# Nanobody swaps against a Peptoniphilus glutaredoxin domain

How does a binder cover greasy side chains that lie among charged groups and exposed backbone, without burying a polar atom unpaired? That is the problem at this site on a glutaredoxin domain-containing protein from Peptoniphilus, where helix and strand meet. Nothing here is measured: every structure and outcome is computed.

Target sequence: MIKLFISSLCPDCPAALDYVKKHGIKVQIIDITSSMKALKFYLKYRDRHPYFKSIKREGKVGVPLFMIDNGRRFYTLEEFSRL

Starting nanobody (VHH): QVQLQESGGGLVQAGGSLRLSCAKSGRFFLTVRFGWFRQAPGKEREFVAAINNIFGTTNYADSVKGRFTILRDKGMNTAYLQMNSLEPEDTAVYYCAAGIIYTNDPLDLDFWGQGTQVTVSS

Predicted starting complex, target first:
């Protein structure tokens, strides 16, 4: 199952949603700015997983982000689109 | 667990209006779609209306176009069905449905309510 992390405040997130629509991608969507539970779920990965080392160093939130199988793989929109 | 609870059904005279509501619990995943379906006695359940919460697009059965409007709140936890110019043929149990898995199919819904009766008398 693919999960897509977004924020309603994120200017790059509409592009990920448009990609999902255009290519018929089956996803569950988590808006990290919609609830503390959604944010905490995202931060569990962002704070601990090595994928986010550069994202944290650059001071970025890291959305939009595709997550495969609860953390097996992570992709930016650009990376996901090349699969 | 996601649960859906319909309300607002009842008895109404032909030409009248009703507004149905559907409250959704379980707010971890974004609600990507709401739908309304109905089932009249002796008939199969039929599609009435759906809304894609992500893009705001709506779909309606031909039999209700121009009379029914699907709406939802800004928080995407409540859907409504505004039913105007009701006809006896609209008599049915109305079911709310919701989706948390995005697909492009407006009929791809994951959870269903218990239904609310709408009866339109002539």
């Amino acid at each position: 199952m693919i999960k897509l992390f977004i924020s309603s405040l994120c200017p790059d997130c509409p592009a990920a949603l448009d990609y999902v629509k255009k290519h018929g991608i089956k996803v569950q969507i988590i808006d990290i700015t919609s609830s503390m539970k959604a944010l905490k779920f995202y931060l569990k990965y962002r704070d601990r997983h090595p994928y986010f080392k550069s994202i944290k160093r650059e001071g970025k939130v890291g959305v939009p982000l595709f997550m495969i199988d609860n953390g097996r793989r992570f992709y930016t929109l650009e990376e996901f689109s090349r699969l | 667990q996601v649960q859906l609870q319909e309300s607002g059904g009842g008895l109404v005279q032909a030409g009248g209006s009703l507004r149905l509501s559907c409250a959704k619990s379980g707010r971890f995943f974004l609600t990507v779609r709401f739908g309304w379906f109905r089932q009249a006695p002796g008939k199969e359940r039929e599609f009435v209306a759906a809304i894609n919460n992500i893009f705001g697009t709506t779909n309606y059965a031909d039999s209700v176009k121009g009379r029914f409007t699907i709406l939802r709140d800004k928080g995407m936890n409540t859907a409504y069905l505004q039913m105007n110019s009701l006809e006896p043929e609209d008599t049915a149990v109305y079911y709310c449905a919701a989706g948390i898995i995005y697909t492009n199919d407006p009929l791809d819904l994951d959870f269903w309510g218990q239904g609310t009766q709408v009866t339109v008398s002539s």

Numbering is sequential along each chain rather than by an antibody scheme. The nanobody's CDR1 lies along the target strand around Ile29 and reaches the helix bearing Phe41. CDR2 covers the target's helical Leu17 and Lys21, and CDR3 runs beside its loop around Val27. Each step applies swaps to the incumbent, the best design so far.

## 1. p.Asn104Asp

p.Asn104Asp versus the incumbent: predicted worse. In CDR3, Asn104 hydrogen-bonds to the backbone of target Lys21, whereas Asp104 only grazes target Lys21 and Gly24. The shapes are similar, but a carboxylate cannot donate a hydrogen bond as an amide can, which may explain the loss. Asn104 stays.

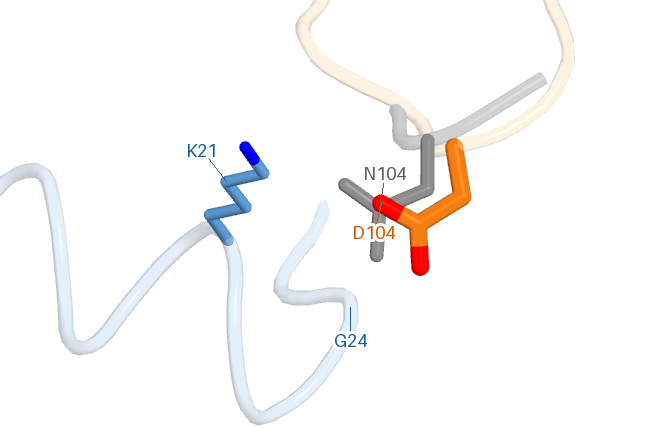
p.Asn104Asp beside target Lys21 and Gly24, with the old side chain gray, the new one orange and target residues blue. Dashes in these pictures mark polar contacts in a single prediction; the text goes by what most predictions agree on, which may be fewer bonds.

## 2. p.Leu30Ile

p.Leu30Ile is probably a better binder, by prediction. This CDR1 position keeps its backbone hydrogen bond and side-chain contact with target Ile29, and isoleucine also reaches target Asp31. The shifted branch may fit the strand more closely in this setting. The variant becomes the incumbent.

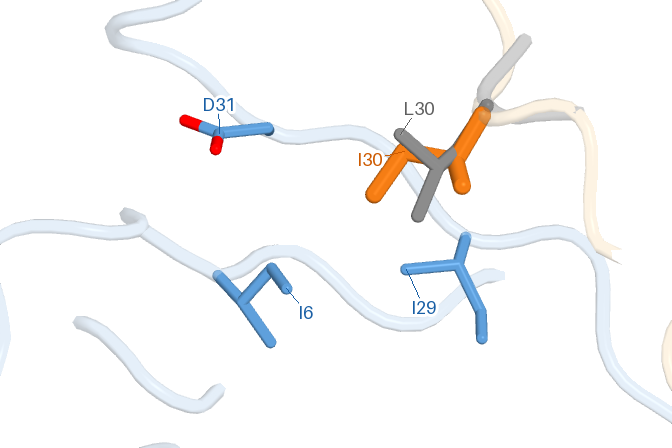
p.Leu30Ile with target Ile6, Ile29 and Asp31.

## 3. p.Phe28Leu and p.Ile30Leu

Our model estimates that p.Phe28Leu with p.Ile30Leu boosts binding. In CDR1, Leu28 retains the ring's contacts with target Ile30, Lys37 and Phe41 but gives up Ala38. Restored Leu30 lets go of target Asp31, and binder Tyr102 loses side-chain contact with target Val27. Binder Arg27 gains a backbone hydrogen bond to target Ser35.

Leu28 is now the only difference from the start, so it accounts for the gain over that design, perhaps by letting the loop settle nearer Ser35. This is the new incumbent.

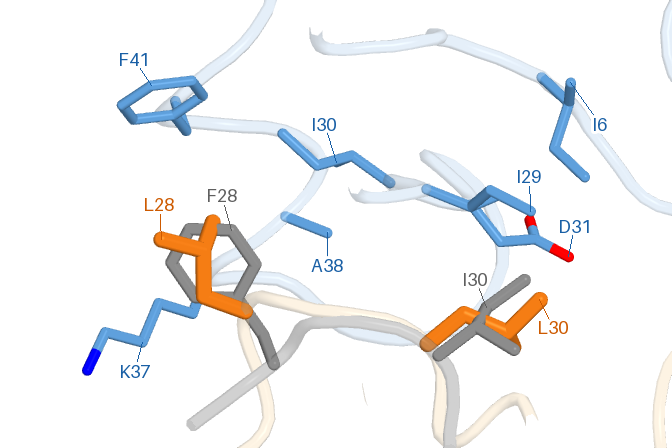
p.Phe28Leu and p.Ile30Leu among target Ile29, Ile30, Asp31, Lys37, Ala38 and Phe41.

## 4. p.Ile54Arg

p.Ile54Arg versus the incumbent: predicted far worse. Ile54, in CDR2, bridges target Leu17 and Ile29, joining helix to strand. The variant yields no reliable bound arrangement, so its contacts are unknown. A long, charged side chain plausibly has no place between these hydrocarbon groups. Ile54 stays.

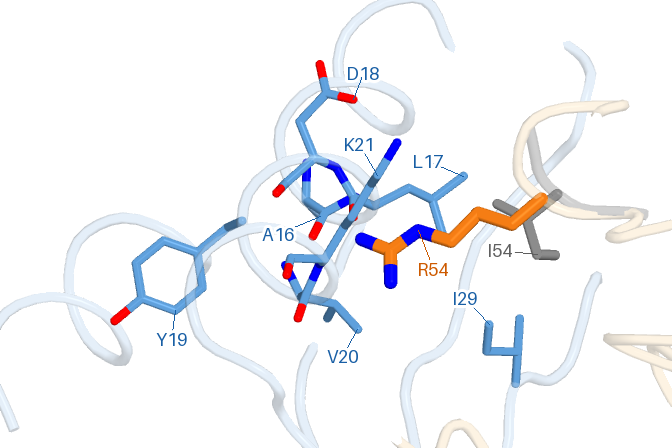
p.Ile54Arg laid onto the earlier design's pose, near target Leu17, Val20, Lys21 and Ile29.

## 5. p.Leu28Ile and p.Tyr102Leu

p.Leu28Ile with p.Tyr102Leu probably makes a worse binder, by prediction. Ile28 holds target Lys37 and Phe41 but misses target Ile30. In CDR3, Leu102 keeps the backbone bond to target Val27, yet leans on Val27 and Ile29 instead of Val20. Binder Ile101 leaves target Lys26 as Thr103 meets it, and Asn104 loses its hydrogen bond. Either swap could be responsible, and neither is kept.

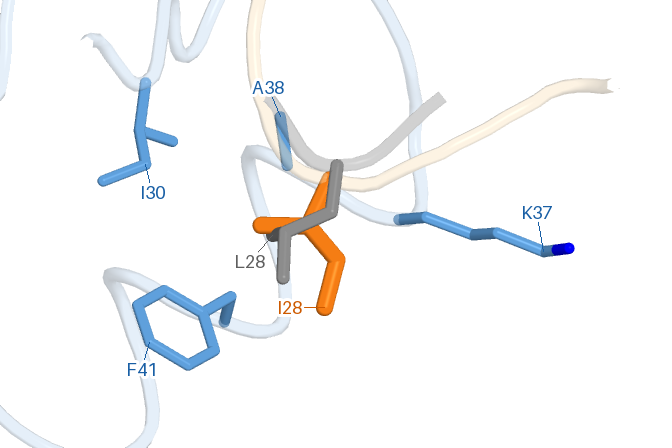
p.Leu28Ile with target Ile30, Lys37, Ala38 and Phe41.

## 6. p.Phe29Asp and p.Ile100Ser

Our model estimates that p.Phe29Asp with p.Ile100Ser sharply diminishes binding. In the incumbent, CDR1's Phe29 lies across target Lys3, Gln28 and Ile30, while CDR3's Ile100 just brushes target Val27, Gln28 and Ile29. The variant cannot be placed with confidence. Both swaps trade hydrophobic bulk for small polar groups, so their effects are inseparable here. Both are dropped.

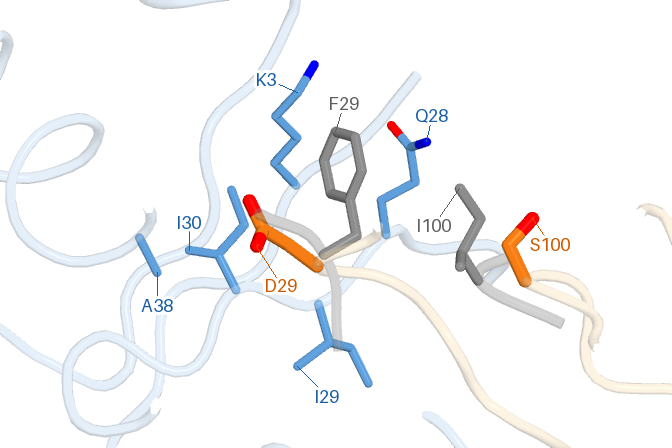
p.Phe29Asp and p.Ile100Ser laid onto the earlier design's pose, by target Lys3, Gln28, Ile29 and Ile30.

## 7. p.Phe55Trp

p.Phe55Trp versus the incumbent: predicted about equivalent. The larger CDR2 ring still rests on target Leu17 and Lys21. Binder Ile54 loses target Ile29, while Tyr102 and Thr103 add contacts around target Lys21, Lys26 and Val27. The helix face seems to accept either ring, with no net benefit from the extra area. Phe55 stays.

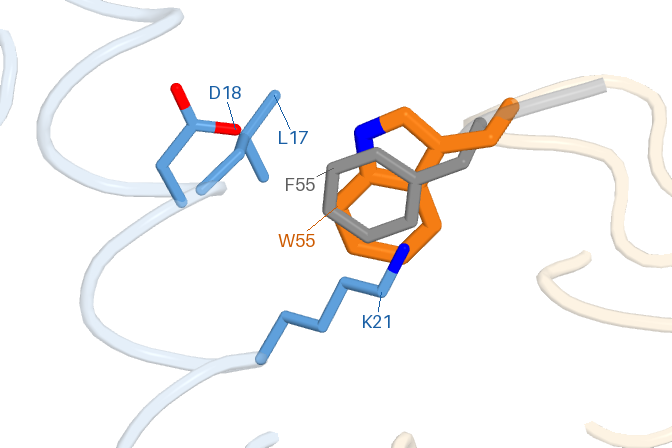
p.Phe55Trp against target Leu17, Asp18 and Lys21.

## 8. p.Leu28Phe and p.Phe29Gly

p.Leu28Phe with p.Phe29Gly probably makes a much worse binder, by prediction. Phe28 regains target Ala38, and binder Arg27 loses its bond to target Ser35. Gly29 only skims target Gln28 and Ile29, leaving Lys3 and Ile30 without the ring. Since earlier designs dock with Phe28, the stripped side chain and looser backbone at 29 are the likelier main cost, though this is not isolated. The incumbent stands.

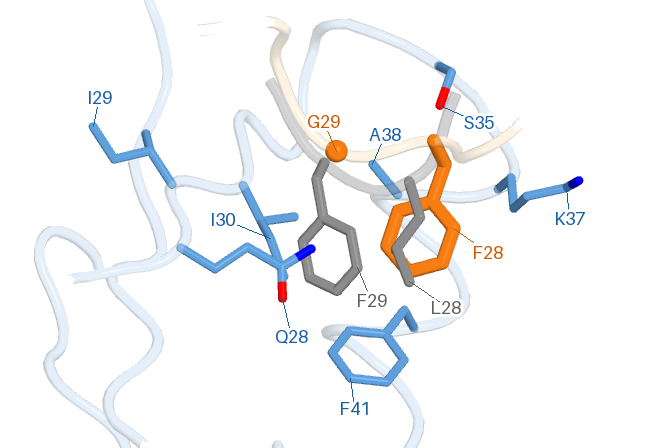
p.Leu28Phe and p.Phe29Gly near target Gln28, Ile30, Ser35, Lys37, Ala38 and Phe41.

## 9. p.Ile100Leu and p.Asn104Ser

Our model estimates that p.Ile100Leu with p.Asn104Ser greatly weakens binding. Leu100 remains in glancing contact with target Val27 and Gln28, but no longer Ile29. Ser104 finds no lasting partner, so the bond to the target's Lys21 backbone disappears. Serine can donate a hydrogen bond but may be too short here. Neither swap is kept.

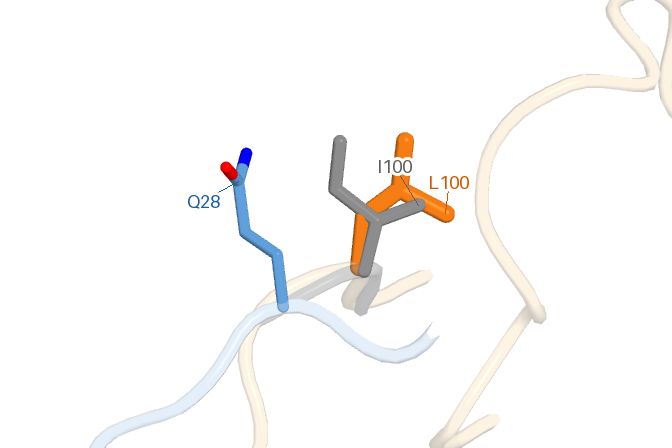
p.Ile100Leu beside target Gln28.

## 10. p.Ile100Leu

p.Ile100Leu alone versus the incumbent: predicted worse. Again Leu100 only brushes target Val27 and Gln28, and such faint contacts do not explain the result. Isoleucine's branching may help shape CDR3. The loss is smaller than in step 9, suggesting that Ser104 adds its own penalty there. Ile100 stays.

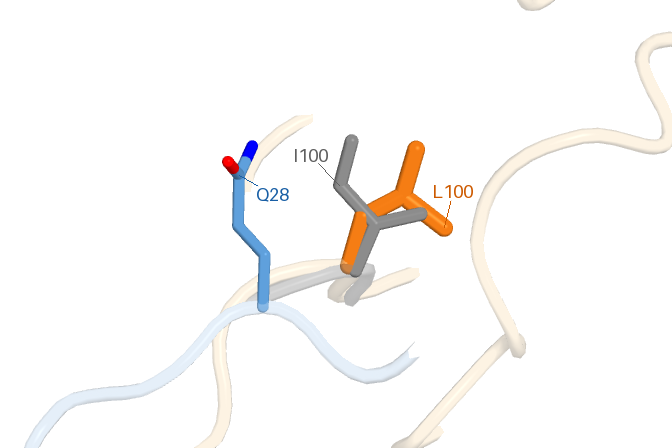
p.Ile100Leu as a single swap, with target Gln28.

## 11. p.Phe29Met and p.Phe55Tyr

p.Phe29Met with p.Phe55Tyr probably makes a much worse binder, by prediction. Met29 reaches the same target residues as the ring: Lys3, Gln28 and Ile30. Tyr55 keeps target Lys21 and hydrogen-bonds to Asp18, but leaves Leu17, while binder Ile54 loses both target Leu17 and Ile29. The new polar bond apparently cannot repay the lost hydrophobic cover, although flexible Met29 may share the blame. Both swaps are dropped.

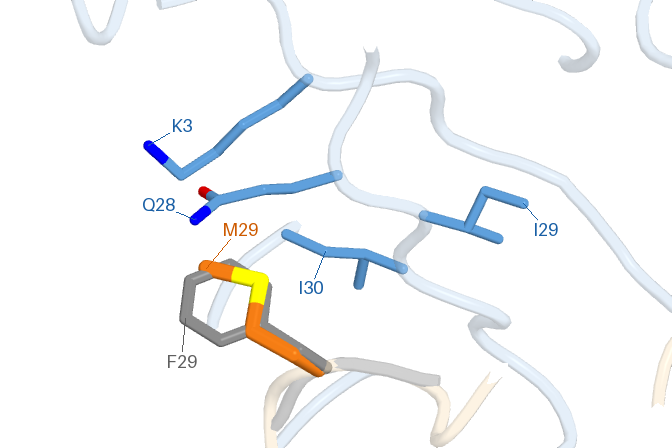
p.Phe29Met with target Lys3, Gln28, Ile29 and Ile30.

## 12. p.Leu30Trp and p.Phe55Tyr

Our model estimates that p.Leu30Trp with p.Phe55Tyr sharply diminishes binding. Trp30 preserves the backbone bond and spreads over target Ile6, Leu17, Ile29 and Asp31. Tyr55 touches only target Lys21, and binder Ile54 again loses target Leu17 and Ile29. The indole may crowd CDR2, but that retreat also occurs in step 11, making Tyr55 a common suspect. The incumbent stands.

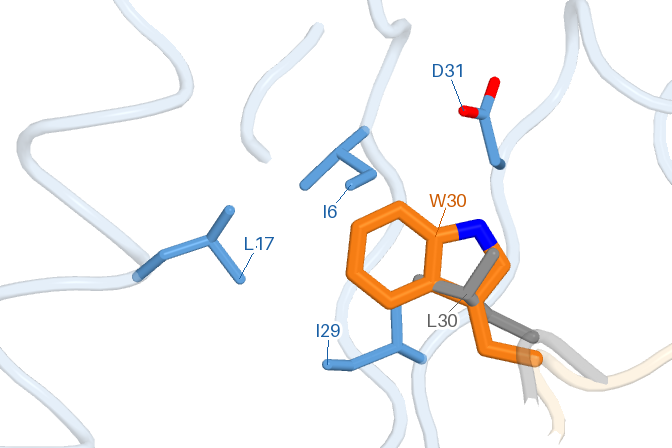
p.Leu30Trp among target Ile6, Leu17, Ile29 and Asp31.

## 13. p.Phe55Met

p.Phe55Met versus the incumbent: predicted far worse. Met55 leaves target Leu17 and scarcely reaches Lys21. Binder Ile54 shifts from target Leu17 to Lys21, and Asn104 loses its backbone partner. Given that tryptophan is tolerated, this position seems to need a broad, flat side chain that stays on Leu17, rather than hydrophobicity alone. Phe55 stays.

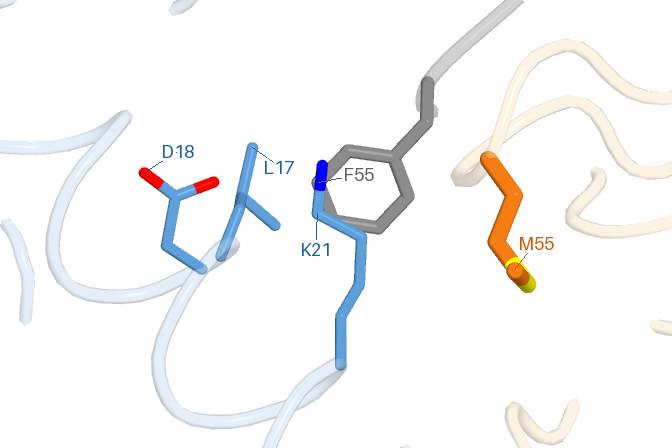
p.Phe55Met by target Leu17, Asp18 and Lys21.

## 14. p.Tyr102Ala

p.Tyr102Ala is probably a much worse binder, by prediction. Ala102 keeps the backbone bond to target Val27 and touches Ile29, but Val20 is out of reach. Binder Phe55 also slips off target Leu17. Leucine misses Val20 too in step 5, so the ring probably supplies necessary reach and may brace CDR2. Tyr102 stays.

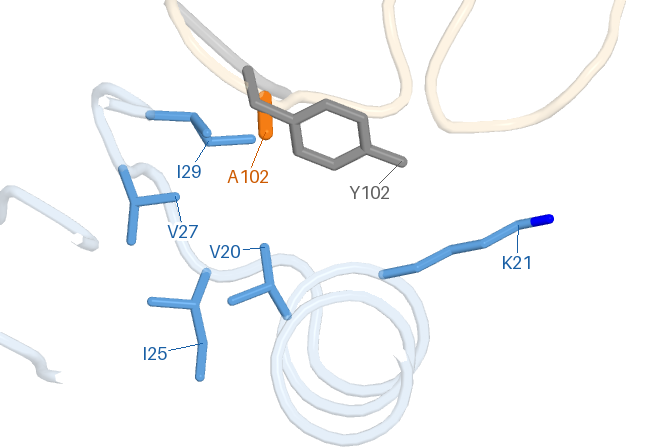
p.Tyr102Ala with target Val20, Lys21, Ile25, Val27 and Ile29.

## 15. p.Ile100Ser and p.Ile101Arg

Our model estimates that p.Ile100Ser with p.Ile101Arg greatly weakens binding. In the incumbent's CDR3, Ile101 rests against target Lys26 and Ile100 skirts the strand. No trustworthy complex emerges for the variant. Arginine could be repelled by that lysine, but Ser100 also features in the unplaceable design of step 6, so the cause remains open. Both isoleucines stay.

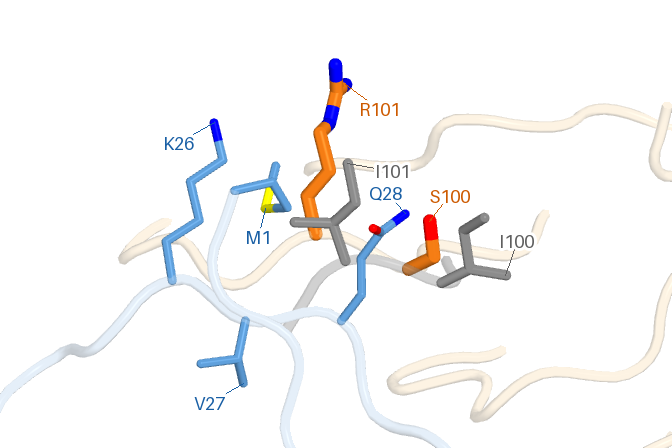
p.Ile100Ser and p.Ile101Arg laid onto the earlier design's pose, near target Met1, Lys26, Val27 and Gln28.

## 16. p.Asn104Tyr

p.Asn104Tyr versus the incumbent: predicted far worse. Tyr104 makes no persistent target contact, and the bond to the target's Lys21 backbone is gone, although binder Tyr102 now touches that lysine. Alongside aspartate and serine, this suggests that the position needs a hydrogen-bond donor of just the right length. Asn104 stays.

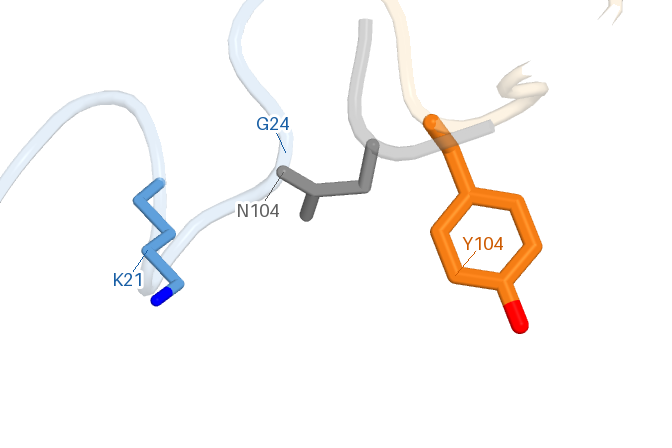
p.Asn104Tyr near target Lys21 and Gly24.

## 17. p.Leu30Ser

p.Leu30Ser is probably a neutral change, by prediction. Ser30 keeps both the backbone bond and the contact with target Ile29, and its hydroxyl adds a bond to that residue's backbone. Binder Ile101 picks up target Met1. The added bond may offset the lost hydrocarbon, at a position that seems to work largely through its main chain. Leu30 stays.

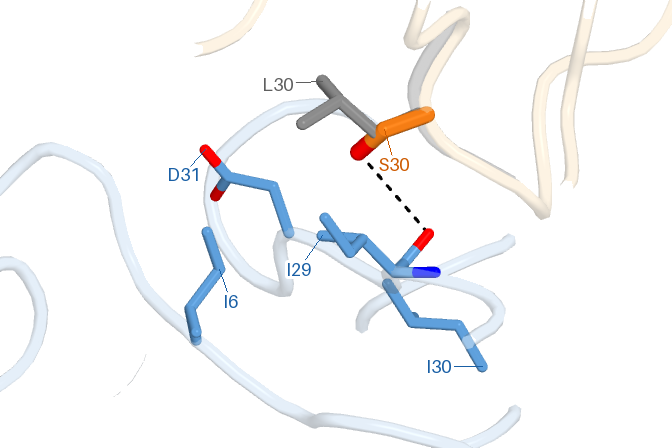
p.Leu30Ser with target Ile6, Ile29, Ile30 and Asp31.

## 18. p.Leu28Phe and p.Phe29Asp

Our model estimates that p.Leu28Phe with p.Phe29Asp sharply diminishes binding. As in step 8, Phe28 regains target Ala38 while binder Arg27 loses its bond to target Ser35. Asp29 merely grazes target Gln28 and Ile29, forming no salt bridge with Lys3. That patch appears to favor a ring lying across it over an opposite charge, though the swaps are not separated. The incumbent stands.

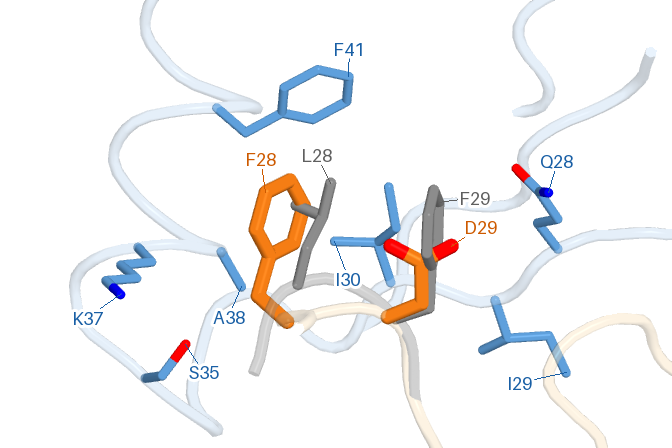
p.Leu28Phe and p.Phe29Asp near target Gln28, Ile30, Ser35, Lys37, Ala38 and Phe41.

## The resulting design

The best design overall comes from step 3 and differs from the start only by p.Phe28Leu. It is predicted to bind better than the start, with a confidently modelled interface.

Final sequence: QVQLQESGGGLVQAGGSLRLSCAKSGRLFLTVRFGWFRQAPGKEREFVAAINNIFGTTNYADSVKGRFTILRDKGMNTAYLQMNSLEPEDTAVYYCAAGIIYTNDPLDLDFWGQGTQVTVSS

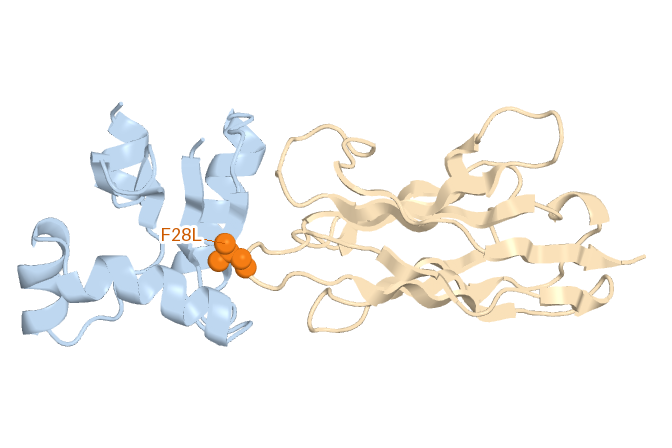
The whole final complex, with the target pale blue, the binder pale orange and the side chain that differs from the start as orange spheres.

## What this target wants

The predictions favor hydrophobic cover anchored by backbone hydrogen bonds, from binder positions 30 and 102 to target Ile29 and Val27. In CDR1, they favor leucine at 28 against target Ile30, Lys37 and Phe41, with binder Arg27 bonded to target Ser35. Phenylalanine is preferred at 29, although its replacements are only tested alongside other swaps. Position 30 is more forgiving: leucine and serine are comparable, and isoleucine helps alongside Phe28.

In CDR2, the predictions favor isoleucine at 54 and phenylalanine or tryptophan at 55, keeping target Leu17 covered. In CDR3, they favor isoleucine at 100 and, less certainly, at 101, a tyrosine at 102 that reaches target Val20, and asparagine at 104 for the target's Lys21 backbone.

They argue against charge at 54, methionine or probably tyrosine at 55, shrinking the rings at 29 and 102, and replacing the amide at 104. Acidic swaps near the target's lysines bring no predicted gain, and added contacts elsewhere do not rescue designs in which CDR2 leaves target Leu17.